# Tuning an antibody against ThiS, one variant at a time

The target was the thiamine biosynthesis protein ThiS, from an unclassified member of the Chloroflexota: MTITIIYRRTETQIEKPVDLTVSKLLNQMNLLPEANLVIRKGELLTEHELIKDGDIIKIVPVISGGQL

The starting binder was an antibody Fv, made of heavy and light variable domains: VH: EVQLVESGAEVKKPGASVKVSCKASGYPSLVYFYHWVRQAPGQRLEWMGWILAAYGWTKYSQKFQDRVTITRDTSASTAYMELSSLRSEDTAIYYCARVDLPGVGTVSPEPPKIKVYWGQGTLVTVSS VL: QSALTQPASVSGSPGQSITISCTGTSSDVKNLKGVSWFQQHPGKAPKLMLYDESTRASGVSSRFSGSKSGNTASLTISGLQAEDEADYYCSSDAKGGTRVFGGGTKLTVL

The site combined a strand surface, including target L37, I39 and K58, with nearby loops and the C-terminal tail, V62 to L68. At the start, heavy-chain loops covered the strand surface, while the tail lay between the heavy and light chains.

All structures and binding effects here were computed, not observed in experiments. Numbering runs sequentially along each chain, without an antibody numbering scheme. Binder residues are labelled heavy or light, and all others belong to the target.

## Variant 1

For the heavy L30K + heavy G103A + light Y51F + light T98A variant, we expected weaker binding than for the starting design, which was kept.

Heavy L30, in CDR-H1, had rested against target I39, G42 and L44, and the backbone of heavy G103 had hydrogen-bonded to K58. Light Y51 only grazed Q67, and light T98 had no stable contact. The variant could not be placed reliably on the target. A charge on a largely nonpolar patch may have been costly, as may the loss of glycine's flexibility.

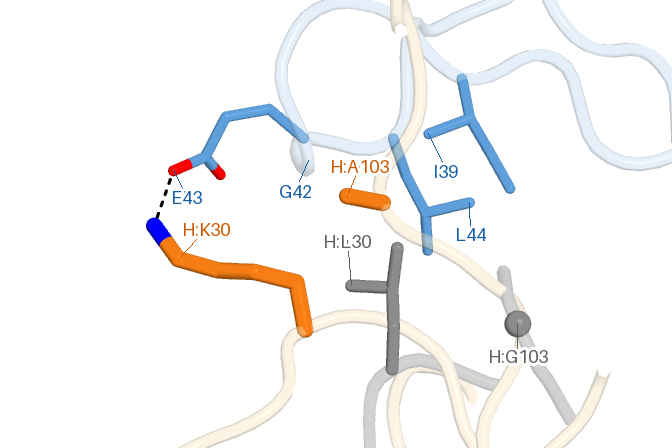
Heavy L30K and heavy G103A with target I39, G42, E43 and L44; in close-ups, old side chains are gray, new ones orange and target residues blue. Throughout, dashed lines are the polar contacts of just the one model drawn; the text follows the consensus of the predictions, so the two can differ.

## Variant 2

Given heavy W50H + light T98Q, the variant was expected to fall far short of the starting design in binding, and it was dropped.

Heavy W50, in CDR-H2, had lain against target S64 and G65, whereas light T98 had no lasting contact. Again, no trustworthy pose emerged. A broad indole ring suits the exposed backbone around a glycine, so the smaller, more polar histidine was the likelier cause.

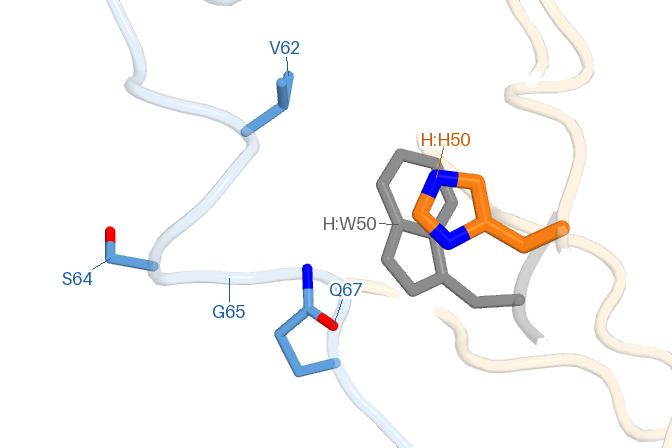
Heavy W50H with target V62, S64, G65 and Q67.

## Variant 3

When heavy Y55K + heavy G105A + light G34L + light D93E were introduced, the prediction was tighter binding, and this became the best design so far.

Light L34 and light E93 now packed against target Q67 and S64, which their shorter predecessors had only brushed. Heavy K55 kept the contact with L37, presumably through its aliphatic stem, but gave up tyrosine's hydrogen bond to the L45 backbone. Heavy A105 had no stable contact. Elsewhere, heavy L52 reached V62 and light D52 let go of Q67. Fuller enclosure of the tail may have outweighed the losses.

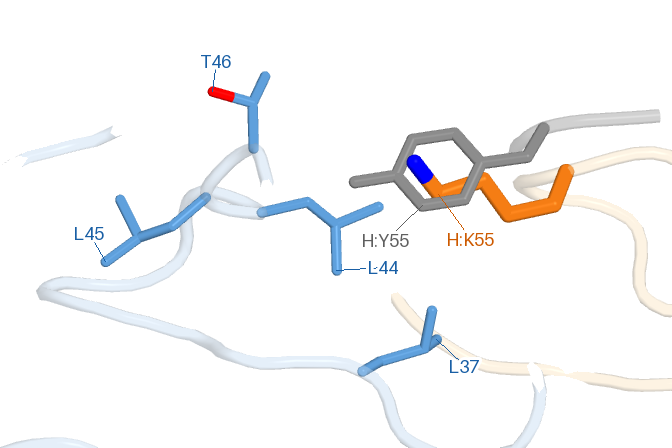
Heavy Y55K with target L37, L44, L45 and T46.

## Variant 4

For the light R99A variant, we expected weaker binding than for the best design so far, so the arginine stayed.

Light R99, in CDR-L3, had hydrogen-bonded to target S64 and the L68 backbone while packing against S64 and Q67. Alanine kept none of this. The lone replacement suggested that the tail favored a long side chain with hydrogen-bond donors at its tip.

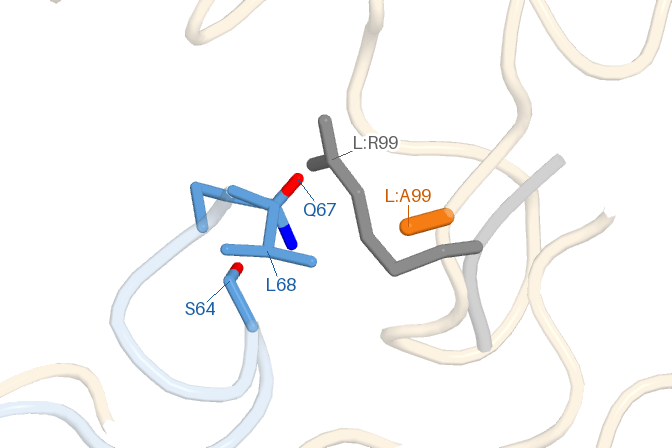
Light R99A with target S64, Q67 and L68.

## Variant 5

Given heavy L30I + heavy V107D + light K30E, the variant was expected to surpass the best design so far in binding, and it took over that role.

Heavy D107 packed against target I56, where valine had made no lasting contact. Its CDR-H3 neighbors also engaged: heavy V104 met V60, and the backbones of heavy T106 and heavy S108 hydrogen-bonded to K58. Heavy I30 kept G42 but lost I39, and light position 30 stayed out of contact. The gain plausibly came from CDR-H3 settling onto the strand, perhaps helped by an acidic residue near the basic K58.

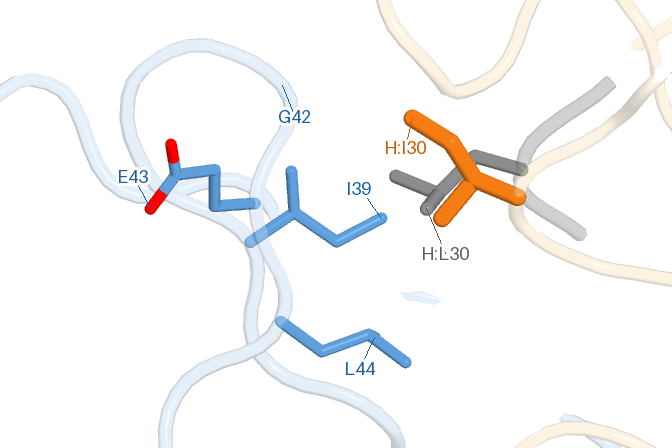
Heavy L30I with target I39, G42, E43 and L44.

## Variant 6

With heavy T106S + heavy D107E + light E93Y, binding was predicted to become much looser, and the set was discarded.

Heavy positions 106 and 107 lost their hold on target K58 and I56. The release spread along CDR-H3, as heavy V104 left V60, heavy S108 left K58 and heavy P111 left R9. Light Y93 still packed on S64. The loop seemed to have lifted away, but the contacts did not reveal which replacement was responsible.

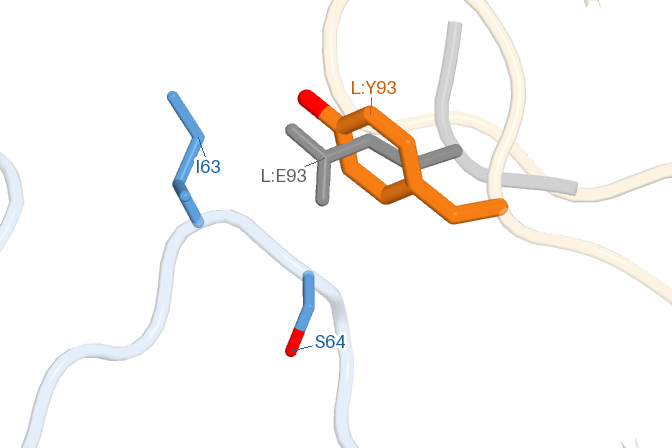
Light E93Y with target I63 and S64.

## Variant 7

For the heavy F33Q + heavy P109V variant, we expected far weaker binding than for the best design so far, which remained variant 5.

Heavy F33 had covered target V62, G65 and G66, whereas glutamine merely skimmed G66 and Q67. Heavy H35 lost G65 and heavy V99 lost G66, although light G97 gained a backbone hydrogen bond with G65. Heavy V109 traded proline's contact with R9 for I6 and E11. Removing the flat ring probably unsettled the tail's glycines, though the proline may also have mattered.

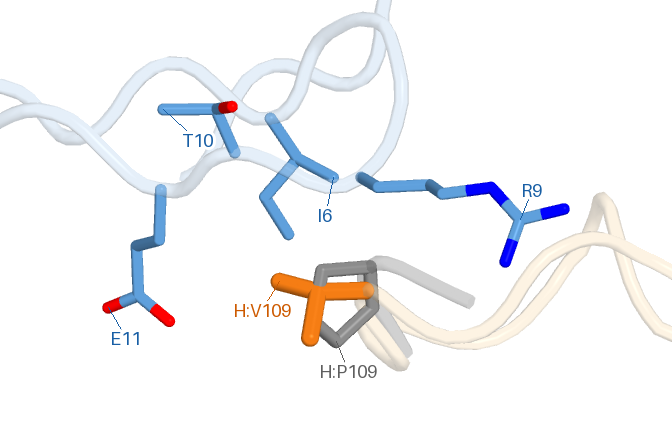
Heavy P109V with target I6, R9, T10 and E11.

## Variant 8

Given heavy F33N + light R99L, the variant was expected to bind far less well than the best design so far, and neither replacement was kept.

Both original residues had held the tail, heavy F33 at target V62, G65 and G66, and light R99 at S64, Q67 and L68. The variant had no dependable pose. Asparagine lacks the aromatic face and leucine the donor groups, so the tail probably lost support from both chains.

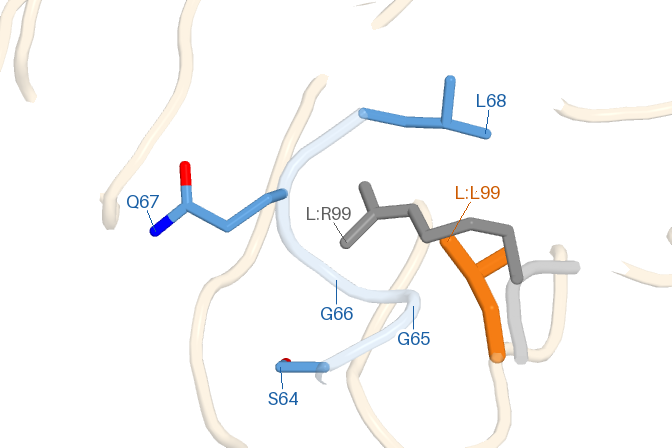
Light R99L with target S64, G65, G66, Q67 and L68.

## Variant 9

Introducing heavy P28S + heavy T106S tightened predicted binding, giving a new best design so far.

Heavy position 28 had no stable contact before or after, and heavy S106 kept the backbone hydrogen bond to target K58. Around them, heavy V104 replaced heavy G103 as a K58 partner, heavy A105 replaced heavy I30 against G42, and heavy W50 reached V62. Light D52 lost a hydrogen bond to Q67 that had reappeared. Any benefit seemed indirect, perhaps through loop shape. Serine at heavy 106 was evidently not enough to explain variant 6.

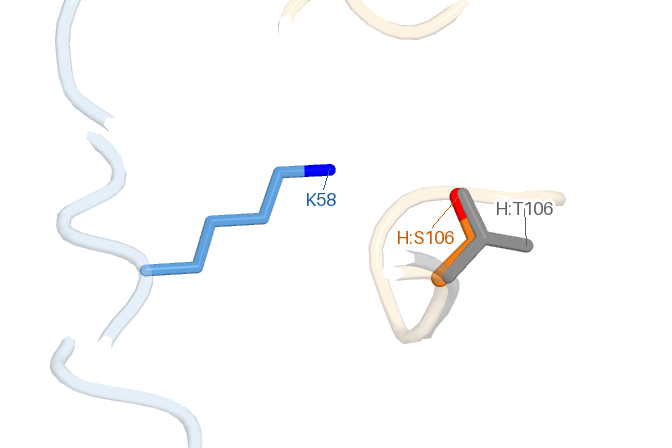
Heavy T106S with target K58.

## Variant 10

For the heavy S106T + heavy D107E + heavy V116A variant, we expected binding on par with the best design so far, so variant 9 stayed.

Heavy T106 still bonded to target K58, and heavy E107 still packed on I56. Heavy A116 nearly lost valine's contact with L68, and heavy A105 left G42. Since glutamate at heavy 107 was also tolerated here, suspicion for variant 6 shifted toward light E93Y or the combination.

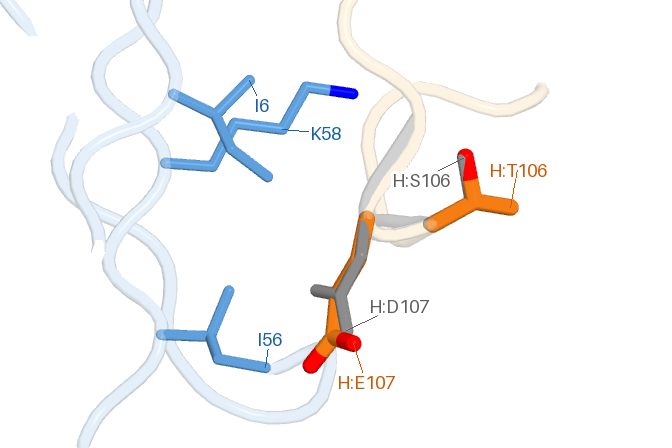
Heavy D107E and heavy S106T with target I6, I56 and K58.

## Variant 11

Given heavy V116A + light L34S, the variant was expected to roughly equal the best design so far in binding, and it was not adopted.

Heavy A116 again only grazed target L68. Light S34 kept Q67 but lost leucine's contact with I63. Both trimmed contacts appeared dispensable, perhaps because other residues still surrounded the tail.

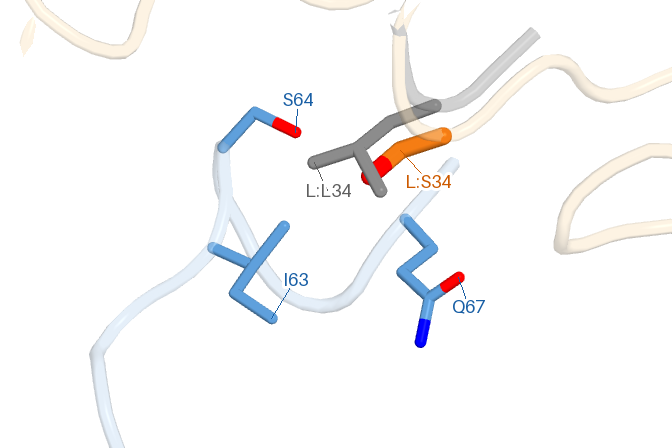
Light L34S with target I63, S64 and Q67.

## Variant 12

When heavy H35T + heavy A105Y + light L34R were introduced, the prediction was much looser binding, so all were dropped.

Heavy H35 had packed on target G65 and L68 and hydrogen-bonded to the G65 backbone. Threonine packed on and bonded to L68 instead, leaving G65. Heavy Y105 reached I6 and I56 in place of G42, and light R34 kept Q67 but not I63. Heavy W50 lost V62 and S64, and heavy A97 lost L68. New contacts, including light Y51 with Q67, apparently could not offset a disturbed seat for the tail.

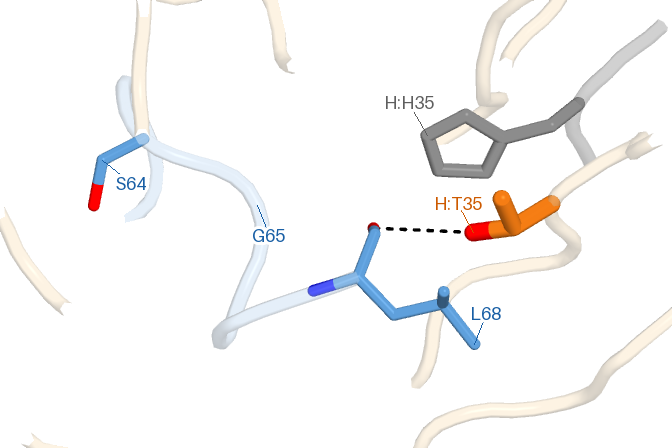
Heavy H35T with target S64, G65 and L68.

## Variant 13

For the heavy V104E + heavy E110D + light R99N variant, we expected far weaker binding than for the best design so far, which was retained.

Heavy V104 had packed on target I39 and V60 and bonded through its backbone to K58; glutamate touched only G42. Heavy D110 lost glutamate's salt bridge with R9, and light N99 kept only the hydrogen bond to L68. Heavy S106 also released K58. A charge on a nonpolar patch and shortened polar side chains could each have contributed.

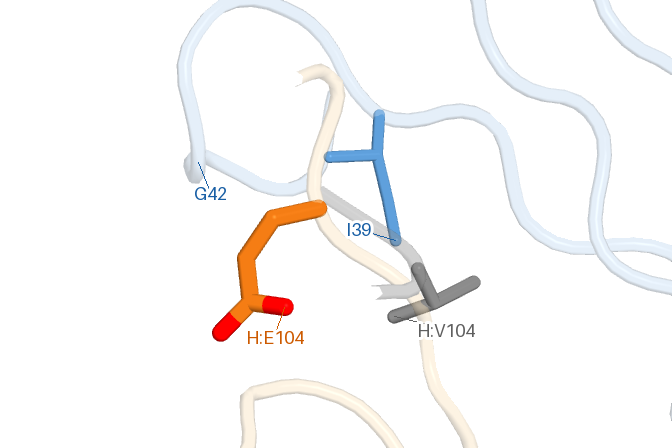
Heavy V104E with target I39 and G42, the old binder laid onto the new pose.

## Variant 14

Given heavy I30V + heavy P111Y, the variant was expected to fall short of the best design so far in binding, and it was set aside.

Heavy I30 had by now returned to target I39, which the shorter valine scarcely reached. Heavy Y111 packed on R9 as proline had, but heavy V104 lost K58 and V60, and heavy A105 lost G42. Proline may have helped hold CDR-H3 in shape, though the thinner packing at I39 could also have counted.

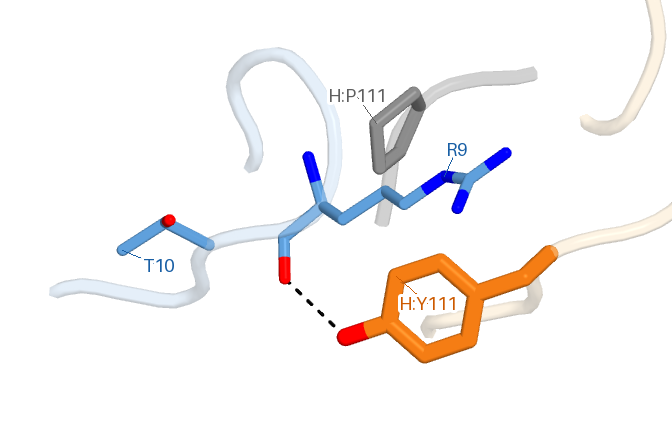
Heavy P111Y with target R9 and T10, the old binder laid onto the new pose.

## Variant 15

With heavy K115S, predicted binding held steady, and the best design so far was unchanged.

Neither side chain at this CDR-H3 position made lasting contact with the target, which probably explains why removing the charge mattered little.

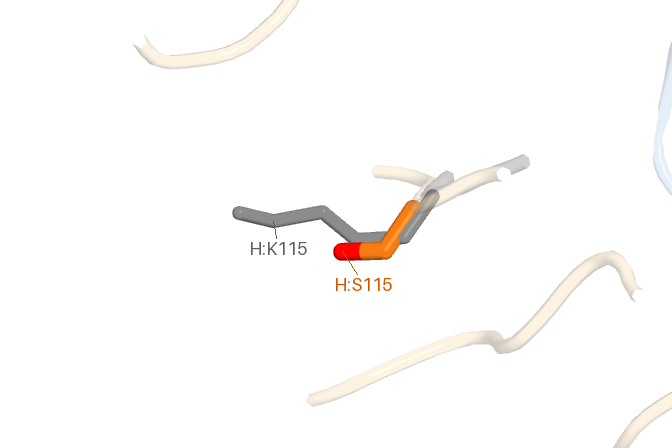
Heavy K115S, with no target residue close enough to be drawn.

## Variant 16

For the heavy P102I variant, we expected stronger binding than for the best design so far, and the replacement was carried forward.

Neither residue held a stable contact with the target. Light D52 regained its backbone hydrogen bond to target Q67, while heavy V104 lost I39. These shifts did not clearly explain the gain, which may have come from freeing the CDR-H3 backbone.

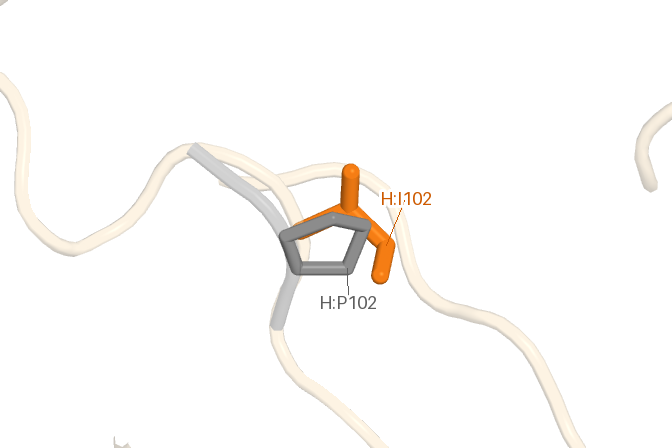
Heavy P102I, with no target residue close enough to be drawn.

## Variant 17

Given heavy F33Q + heavy W57K + heavy G103E + light R99Y, the variant was expected to fall far below the best design so far in binding, and it was discarded.

Heavy W57 had spread across target P33, E34, A35, L37 and V62, a surface that a slender lysine would struggle to cover. Heavy F33 and light R99 had held the tail, while heavy G103 only brushed K58. No reliable pose was found, probably because several supports went at once.

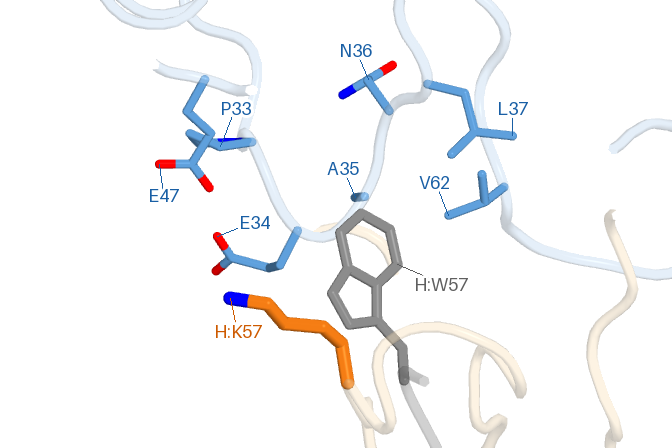
Heavy W57K with target P33, E34, A35, N36, L37, E47 and V62.

## The resulting design

Variant 16 was the best overall, with a confidently modelled interface and far stronger predicted binding than the start. It carried heavy P28S + L30I + Y55K + P102I + G105A + T106S + V107D and light K30E + G34L + D93E.

Its sequence was: VH: EVQLVESGAEVKKPGASVKVSCKASGYSSIVYFYHWVRQAPGQRLEWMGWILAAKGWTKYSQKFQDRVTITRDTSASTAYMELSSLRSEDTAIYYCARVDLIGVASDSPEPPKIKVYWGQGTLVTVSS VL: QSALTQPASVSGSPGQSITISCTGTSSDVENLKLVSWFQQHPGKAPKLMLYDESTRASGVSSRFSGSKSGNTASLTISGLQAEDEADYYCSSEAKGGTRVFGGGTKLTVL

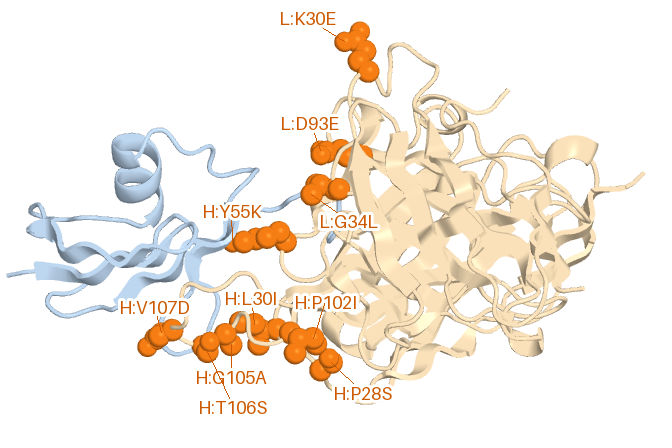
The final complex, with the target pale blue, the binder pale orange and side chains that differ from the start as orange spheres.

## What this target wants from a binder

The predictions favored enclosing the target's tail between both chains. That meant aromatic faces at heavy F33 and heavy W50 against the glycines, heavy H35 bonding to G65, and a long donor at light R99 reaching S64 and L68. Of these, only the arginine was tested alone.

On the body of the target, they favored a broad ring at heavy W57 over the surface from P33 to L37, and nonpolar side chains at heavy 30 and 104, near I39 and V60. CDR-H3 did best with its backbone bonded to K58, aspartate or glutamate at heavy 107 beside I56, and heavy P109, E110 and P111 around R9. Isoleucine was preferred to proline at heavy 102, while heavy 106, 115 and 116 and light 34 tolerated smaller side chains.

The changes to avoid, judged mostly from combined replacements, were exchanging the large interface aromatics at heavy 33, 50 and 57 for polar residues, putting charges on the nonpolar patch around I39, and giving up light R99.